The binder covered a patch of a PqqD family protein from an Oscillospiraceae bacterium, made up of an exposed strand, its flanking loops and the neighboring helices. Much of this surface was hydrophobic, with acidic side chains along its border. The binder was a nanobody (VHH), numbered here sequentially along its chain, as is the target. All structures and binding outcomes came from prediction, and none was measured.

Target sequence: MRRKHMKRNENYILRQVADEYILVPLTSDFDFNGIIALNEVGKEIYDLLPQVASQEELIERLYATFDAPREEITADAEGFLAALREEKILLD

Starting nanobody: EVQLVESGGGLVQAGGSLGLSCSASGLTTDPRDMGWYRQAPGKQREFVARIVNSVFLLYADTVKGRFTISRDNAKNTVYLQMNSLKPEDTAVYYCSSKTRSGIEYWGQGTLVTVSS

Computed backbone of the complex, before any changes:
């Protein structure tokens, strides 16, 4: 049985520019008129998304990686995912 | 009482650089989002940049490649580094902060004037 993973919009590709990672749309069909970028930490989280089946699994991975209180990691993950959904970068 | 205080505005020549900061006080929890808008005389307020959760960065097309937003989580302070400034960047710059509950706060603004 194939495990369902969190789904990123494949019409965005990530390109590194200096110290930022730019999410470049492959199509012209998007609502945001501007540029969407991630810093290094955001890129690490973004790379984990296709490896996890749920927000809870993402939080467990982040908690294993970062030396921070679980409440902070949970709040940051929730905010990050909400932003990605608002911009249609995360499609679940 | 929640307060957002902008600083760093001033007069700068075209091609120059200027750094803005915004400190948030009175928040009971860390804000999820902090950002910058600007309003030139006679124009509508427009989005400039926003940082979400200290890692997700949004920029308007008009400032891409020239402006960089960052945040100091320990101080609840957001910064806007403005490079390669143009006269059309002249505006009052407003800081905004959005809590995890969705409540949005605004500062009083700081004036940036870019002269030729």
């Amino acid at each position: 049985m194939r495990r369902k993973h969190m789904k990123r919009n494949e019409n965005y590709i990530l390109r590194q520019v200096a110290d930022e990672y730019i999410l470049v749309p492959l199509t012209s069909d998007f609502d945001f008129n501007g540029i969407i970028a991630l810093n290094e930490v955001g890129k690490e989280i973004y790379d984990l998304l296709p490896q996890v089946a749920s927000q809870e699994e993402l939080i467990e991975r982040l908690y294993a990686t970062f030396d921070a209180p679980r409440e902070e990691i949970t709040a940051d993950a929730e905010g990050f995912l909400a932003a990605l959904r608002e911009e249609k970068i995360l499609l679940d | 009482e929640v307060q957002l205080v902008e600083s760093g505005g001033g007069l700068v020549q075209a091609g120059g650089s200027l750094g803005l900061s915004c400190s948030a006080s009175g928040l009971t929890t860390d804000p999820r989002d902090m950002g910058w808008y600007r309003q030139a005389p006679g124009k509508q307020r427009e989005f400039v940049a926003r940082i979400v959760n200290s890692v997700f960065l949004l920029y308007a097309d008009t400032v891409k490649g020239r402006f960089t937003i960052s945040r100091d989580n320990a101080k609840n302070t957001v910064y806007l580094q403005m490079n390669s400034l143009k006269p059309e960047d002249t505006a009052v710059y407003y800081c905004s902060s959005k809590t995890r509950s969705g409540i949005e706060y605004w500062g009083q603004g700081t004036l940036v004037t870019v002269s030729s």

In the starting model, CDR2 made most of the contacts. The binder's Val55, Leu57 and Tyr59 formed backbone hydrogen bonds with the target's Asn39, Ala37 and Ile35, respectively, while its Phe56 lay between the strand and a helix. Each mutant carried one swap and was compared with the best design so far.

Swapping Leu57 to Met in CDR2 was predicted to strengthen binding greatly. Leu had packed against the target's Glu20 and Ala37. Met kept the backbone hydrogen bond and packed against Ala37 and Leu38, while the binder's Arg50 gained salt bridges to the target's Glu86 and Glu87. The flexible, unbranched side chain may have let the loop settle better along the strand. This mutant became the best design so far.

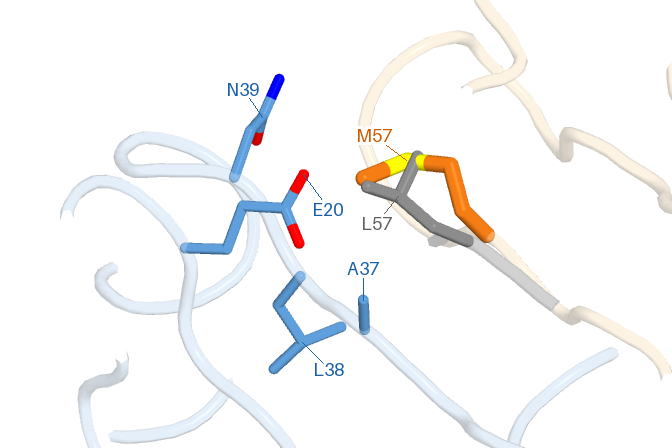
Leu57 to Met near the target's Glu20, Ala37, Leu38 and Asn39, with the old side chain gray, the new one orange and target residues blue. The close-ups each come from a single predicted structure, whose polar contacts are dashed; the text goes by what most predictions agree on, which may be fewer bonds.

Val52 to Phe, also in CDR2, was strongly disfavored by the calculation. Val had rested on the target's helical Ala83, and the mutant could not be placed reliably on the target. The ring may have been hard to accommodate in the loop as it then stood.

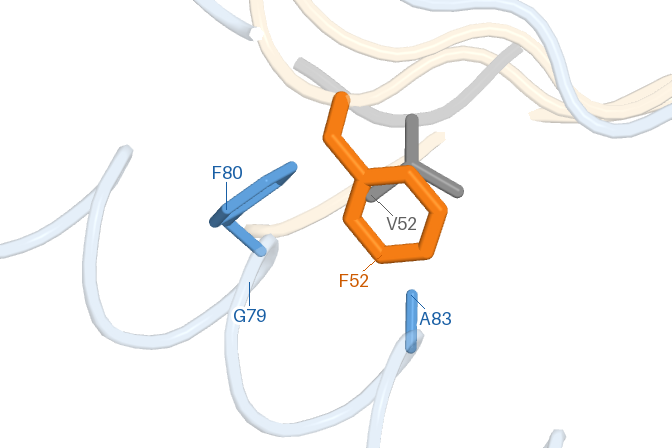
Val52 to Phe beside the target's Gly79, Phe80 and Ala83.

Tyr59 to Arg, at the end of CDR2, was predicted to weaken binding. Arg preserved the backbone hydrogen bond to the target's Ile35 and added a salt bridge to Glu20. The contacts did not explain the loss, although exposed ion pairs often repay little of the cost of shedding water.

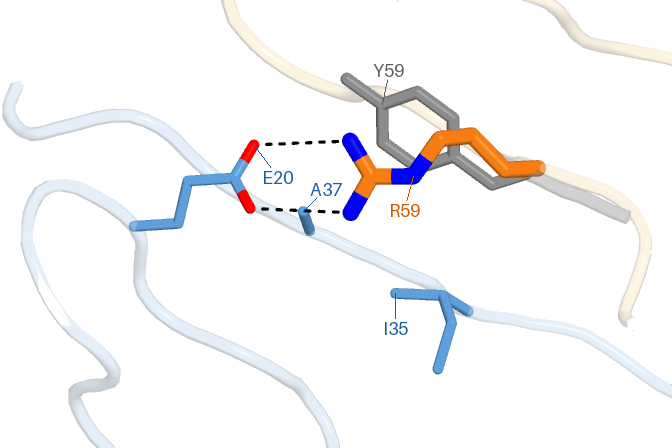
Tyr59 to Arg with the target's Glu20, Ile35 and Ala37.

Leu58 to Glu gave a large predicted loss. This CDR2 leucine had packed against the target's Phe32, Ile36 and Glu87. Glu gave up that packing and brought a negative charge close to Glu87, so repulsion in a partly hydrophobic site was the likely cause.

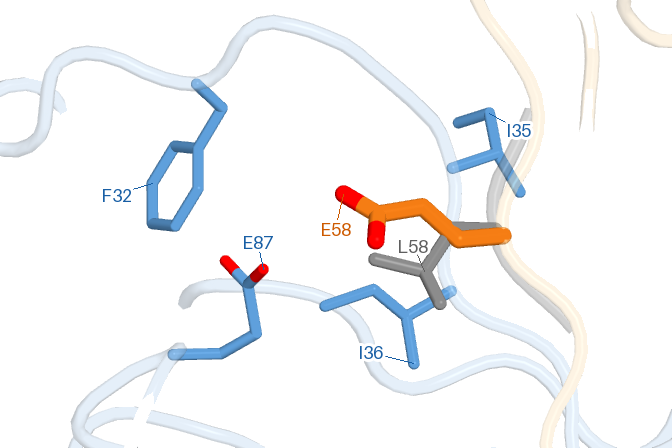
Leu58 to Glu among the target's Phe32, Ile35, Ile36 and Glu87.

The mutant with Leu58 to Ile was expected to be a weaker binder. Ile touched the same target residues as Leu, and the binder's Asp33 came near the like-charged Glu86 of the target. Branching next to the backbone may have shifted the fit unfavorably.

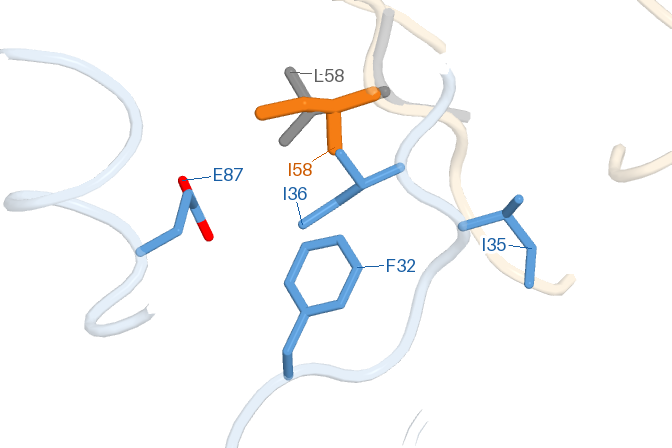
Leu58 to Ile with the target's Phe32, Ile35, Ile36 and Glu87.

Asn53 to Gly, in CDR2, was favored by the calculation. Asn had packed on the target's Asp76 and hydrogen-bonded to its backbone, whereas Gly only grazed it. Lost contact could not account for a gain, but glycine may have eased the turn of the loop or removed a poorly suited polar group. The swap was carried forward alongside Met57.

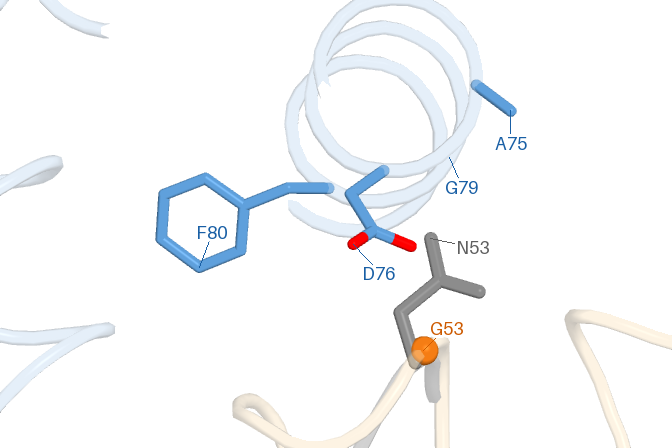
Asn53 to Gly facing the target's Ala75, Asp76, Gly79 and Phe80.

Val52 to Phe, retried with Gly53 present, left predicted binding about the same. Phe packed on the target's Gly79 and Ala83, as Val did. The binder's Ser54 gained hydrogen bonds to the target's Asp76, while its Phe56 lost contact with Ile89. The neighboring glycine had apparently let the loop accommodate the ring, but the swap was not kept.

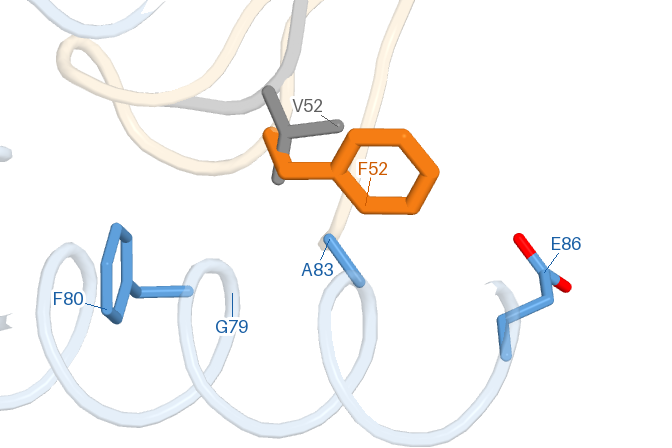
Val52 to Phe near the target's Gly79, Phe80, Ala83 and Glu86.

Val52 to Ala was likewise neutral in the calculation. Ala scarcely reached the target's Gly79 and Ala83, and the binder's Phe56 and Leu58 lost contact with Ile89 and Glu87, respectively. Close packing at position 52 therefore seemed to contribute little.

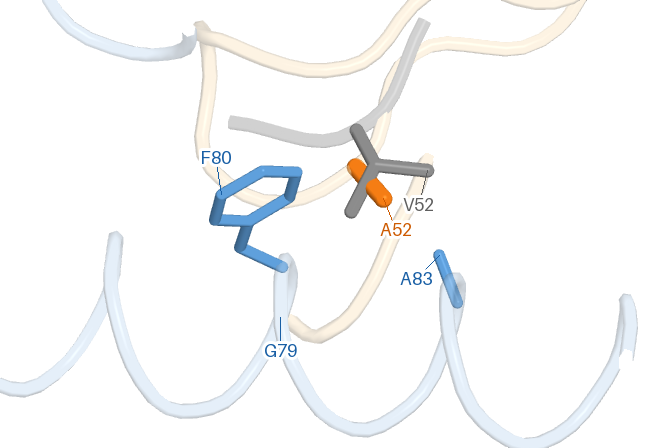
Val52 to Ala opposite the target's Gly79, Phe80 and Ala83.

With Met57 to Tyr, the nanobody was predicted to bind more weakly. The backbone hydrogen bond to the target's Ala37 survived, but packing moved from Leu38 to Asn39. The rigid ring probably could not follow the strand as Met did.

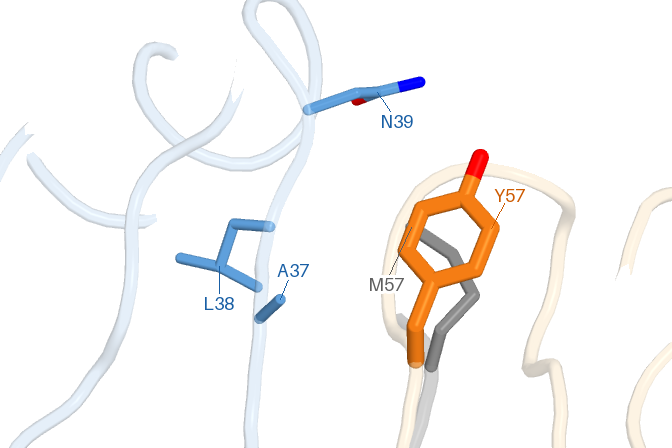
Met57 to Tyr along the target's Ala37, Leu38 and Asn39.

Arg50 to His, at the start of CDR2, made no appreciable difference to predicted binding. The salt bridges to the target's Glu86 and Glu87 disappeared, as did that from the binder's Arg100 to Glu78, and His found no lasting partner. These ion pairs appeared dispensable, making them an unlikely explanation for the predicted gain from Met57.

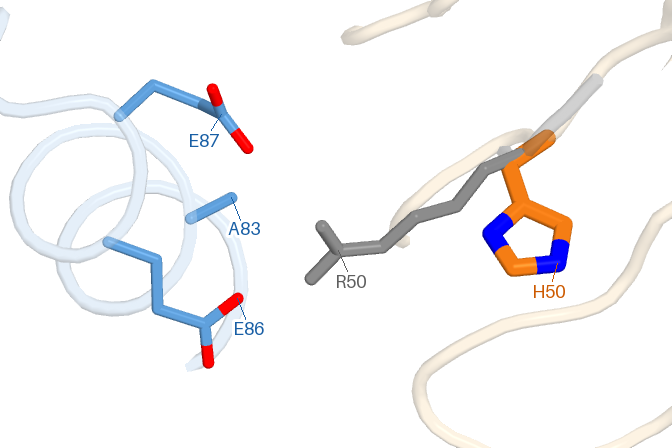
Arg50 to His near the target's Ala83, Glu86 and Glu87.

Gly53 to Leu left the prediction essentially unchanged. Leu added packing on the target's Asp76, Gly79 and Phe80, and the binder's Arg32 replaced Arg50 as the partner of the target's Glu86. The site thus had room for a larger side chain, whose hydrophobic contact may have offset the lost flexibility. Gly was retained.

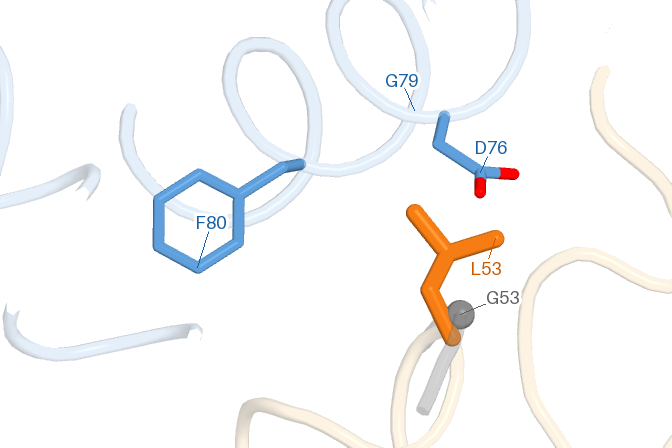
Gly53 to Leu against the target's Asp76, Gly79 and Phe80.

Arg32 to Leu, in the binder's CDR1, was neither favored nor disfavored. Arg had formed a salt bridge with the target's Asp76, and Leu made no persistent contact. Another peripheral charge pair seemed to matter little.

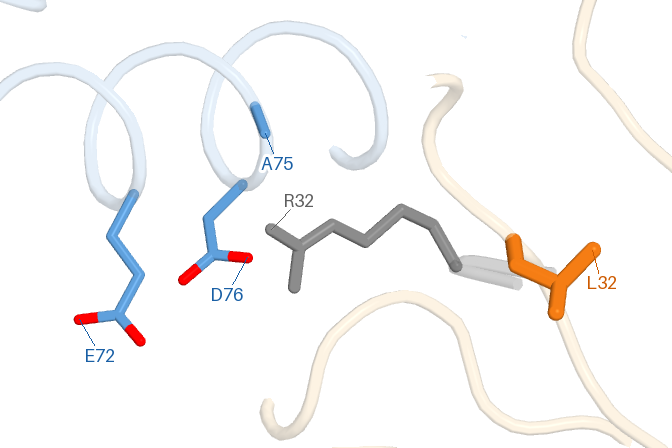
The binder's Arg32 to Leu near the target's Glu72, Ala75 and Asp76.

Met57 to Val was predicted to weaken binding severely. Met had lain along the target's Ala37 and Leu38, but the mutant yielded no trustworthy complex. Since Leu and Tyr also fared worse than Met, the position seemed to need both reach and flexibility, which short, branched Val lacks.

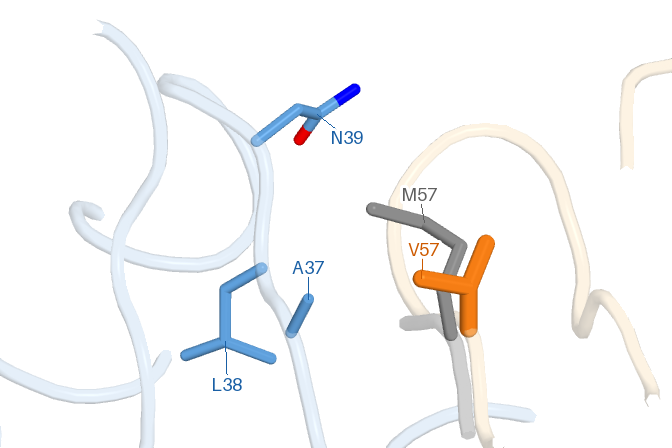
Met57 to Val beside the target's Ala37, Leu38 and Asn39.

Leu58 to Pro was expected to give a far weaker binder. Leu had nestled against the target's Phe32, Ile36 and Glu87, while the mutant's placement was too uncertain to interpret. Proline restricts the backbone and probably distorted the segment in which the binder's Met57 and Tyr59 paired with the target strand.

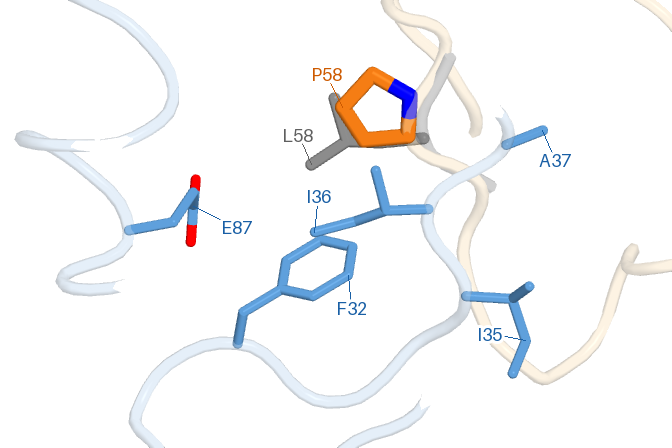
Leu58 to Pro with the target's Phe32, Ile35, Ile36, Ala37 and Glu87.

Leu58 to Ala had little effect on predicted binding. Ala only brushed the target's Phe32, Ile35 and Ile36, so the packing of Leu was evidently not essential. The earlier predicted losses here more plausibly arose from an unsuitable charge or shape than from missing contacts.

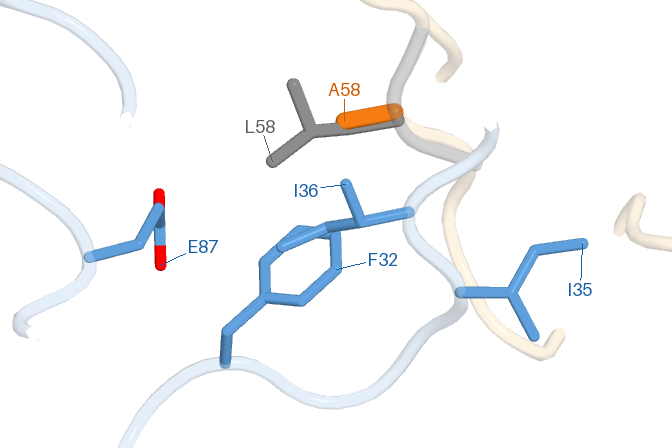
Leu58 to Ala near the target's Phe32, Ile35, Ile36 and Glu87.

Gly53 to Asp produced a large predicted loss. Gly had sat lightly against the target's Asp76, and no dependable binding arrangement emerged for the mutant. Because Leu had been tolerated, repulsion from Asp76 was a likelier cause than size.

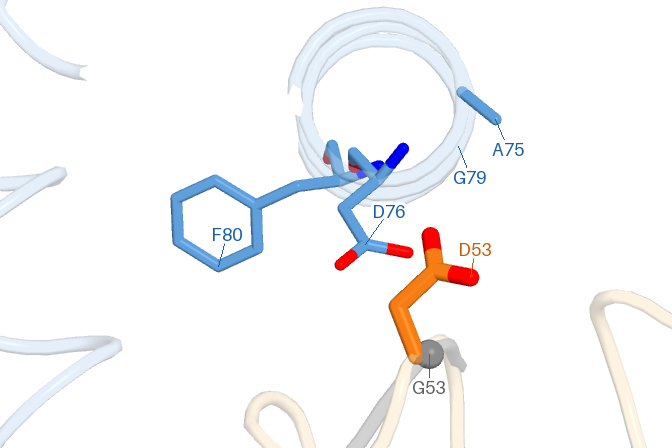
Gly53 to Asp facing the target's Ala75, Asp76, Gly79 and Phe80.

Leu58 to Met was predicted to strengthen binding. Met packed on the target's Phe32, Ile36 and Glu87, just as Leu had. The binder's Arg32 gained contact with the target's Ala75, and its Phe56 lost Ile89. These contacts offered no clear explanation, but an unbranched chain may have filled the site with less strain. This mutant became the best design so far.

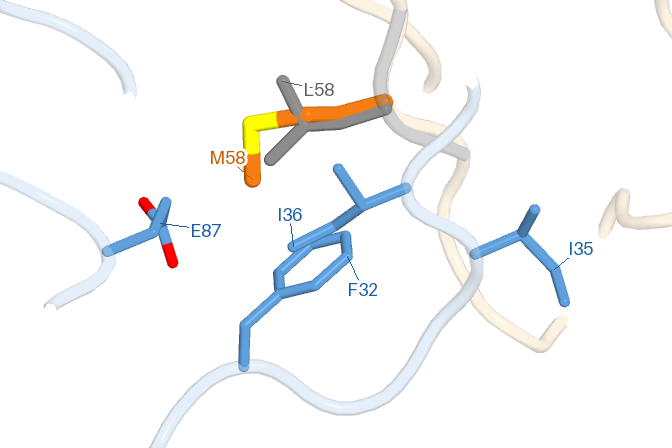
Leu58 to Met among the target's Phe32, Ile35, Ile36 and Glu87.

Val52 to Phe, now with Met58 present as well, brought no predicted advantage or penalty. Phe again covered the target's Gly79 and Ala83. The binder's Ser54 and Val55 gained contacts with the target's Asp76, but its Arg32 lost Ala75 and Asp76, and its Met58 lost Ile36. These changes may have cancelled, and Val stayed.

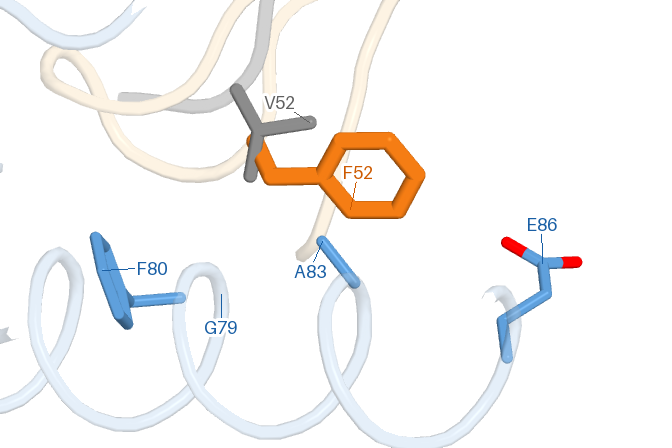
Val52 to Phe with the target's Gly79, Phe80, Ala83 and Glu86.

Phe56 to Trp was predicted to make the nanobody bind much more weakly. Phe had occupied a pocket lined by the target's Ile36, Leu38, Phe80, Ala83 and Leu84. Trp touched all of these and also Glu87, while the binder's Ser54 gained hydrogen bonds to the target's Asp76 and its Lys75 lost a salt bridge there. Despite the added contacts, the larger ring probably fitted the pocket poorly.

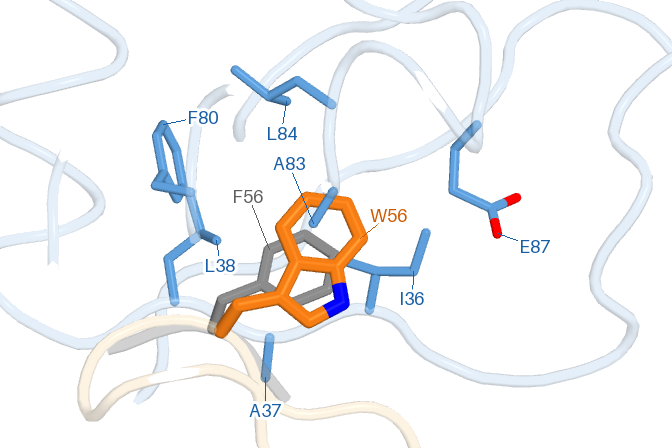
Phe56 to Trp amid the target's Ile36, Ala37, Leu38, Phe80, Ala83, Leu84 and Glu87.

The best design overall combined Asn53 to Gly, Leu57 to Met and Leu58 to Met. Its interface was modelled with confidence, and it was predicted to bind far more tightly than the starting nanobody.

Final nanobody: EVQLVESGGGLVQAGGSLGLSCSASGLTTDPRDMGWYRQAPGKQREFVARIVGSVFMMYADTVKGRFTISRDNAKNTVYLQMNSLKPEDTAVYYCSSKTRSGIEYWGQGTLVTVSS

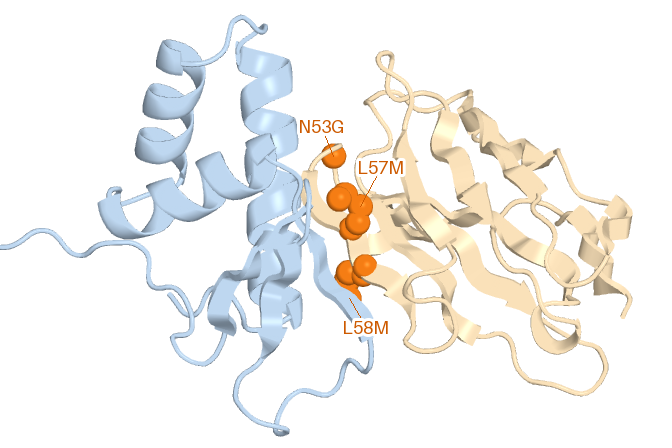
The whole final complex, with the target pale blue, the binder pale orange and the side chains that differ from the start as orange spheres.

Overall, the predictions favored an interface carried by binder positions 55 to 59, paired through the backbone with the target strand. Val55, never varied, packed against the target's Val41, Gly42 and Phe80. The hydrophobic pocket preferred Phe to Trp at position 56, and position 59 preferred Tyr to Arg. Flexible, unbranched hydrophobic side chains suited positions 57 and 58, where Met did best. Gly or Leu suited position 53, and position 52 accepted small or large nonpolar residues once Gly53 was present. Salt bridges from the binder's Arg32 and Arg50 appeared optional. The calculations argued against acidic residues at 53 and 58, which face the target's Asp76 and Glu87, against Val or Tyr at 57, and against Ile or Pro at 58.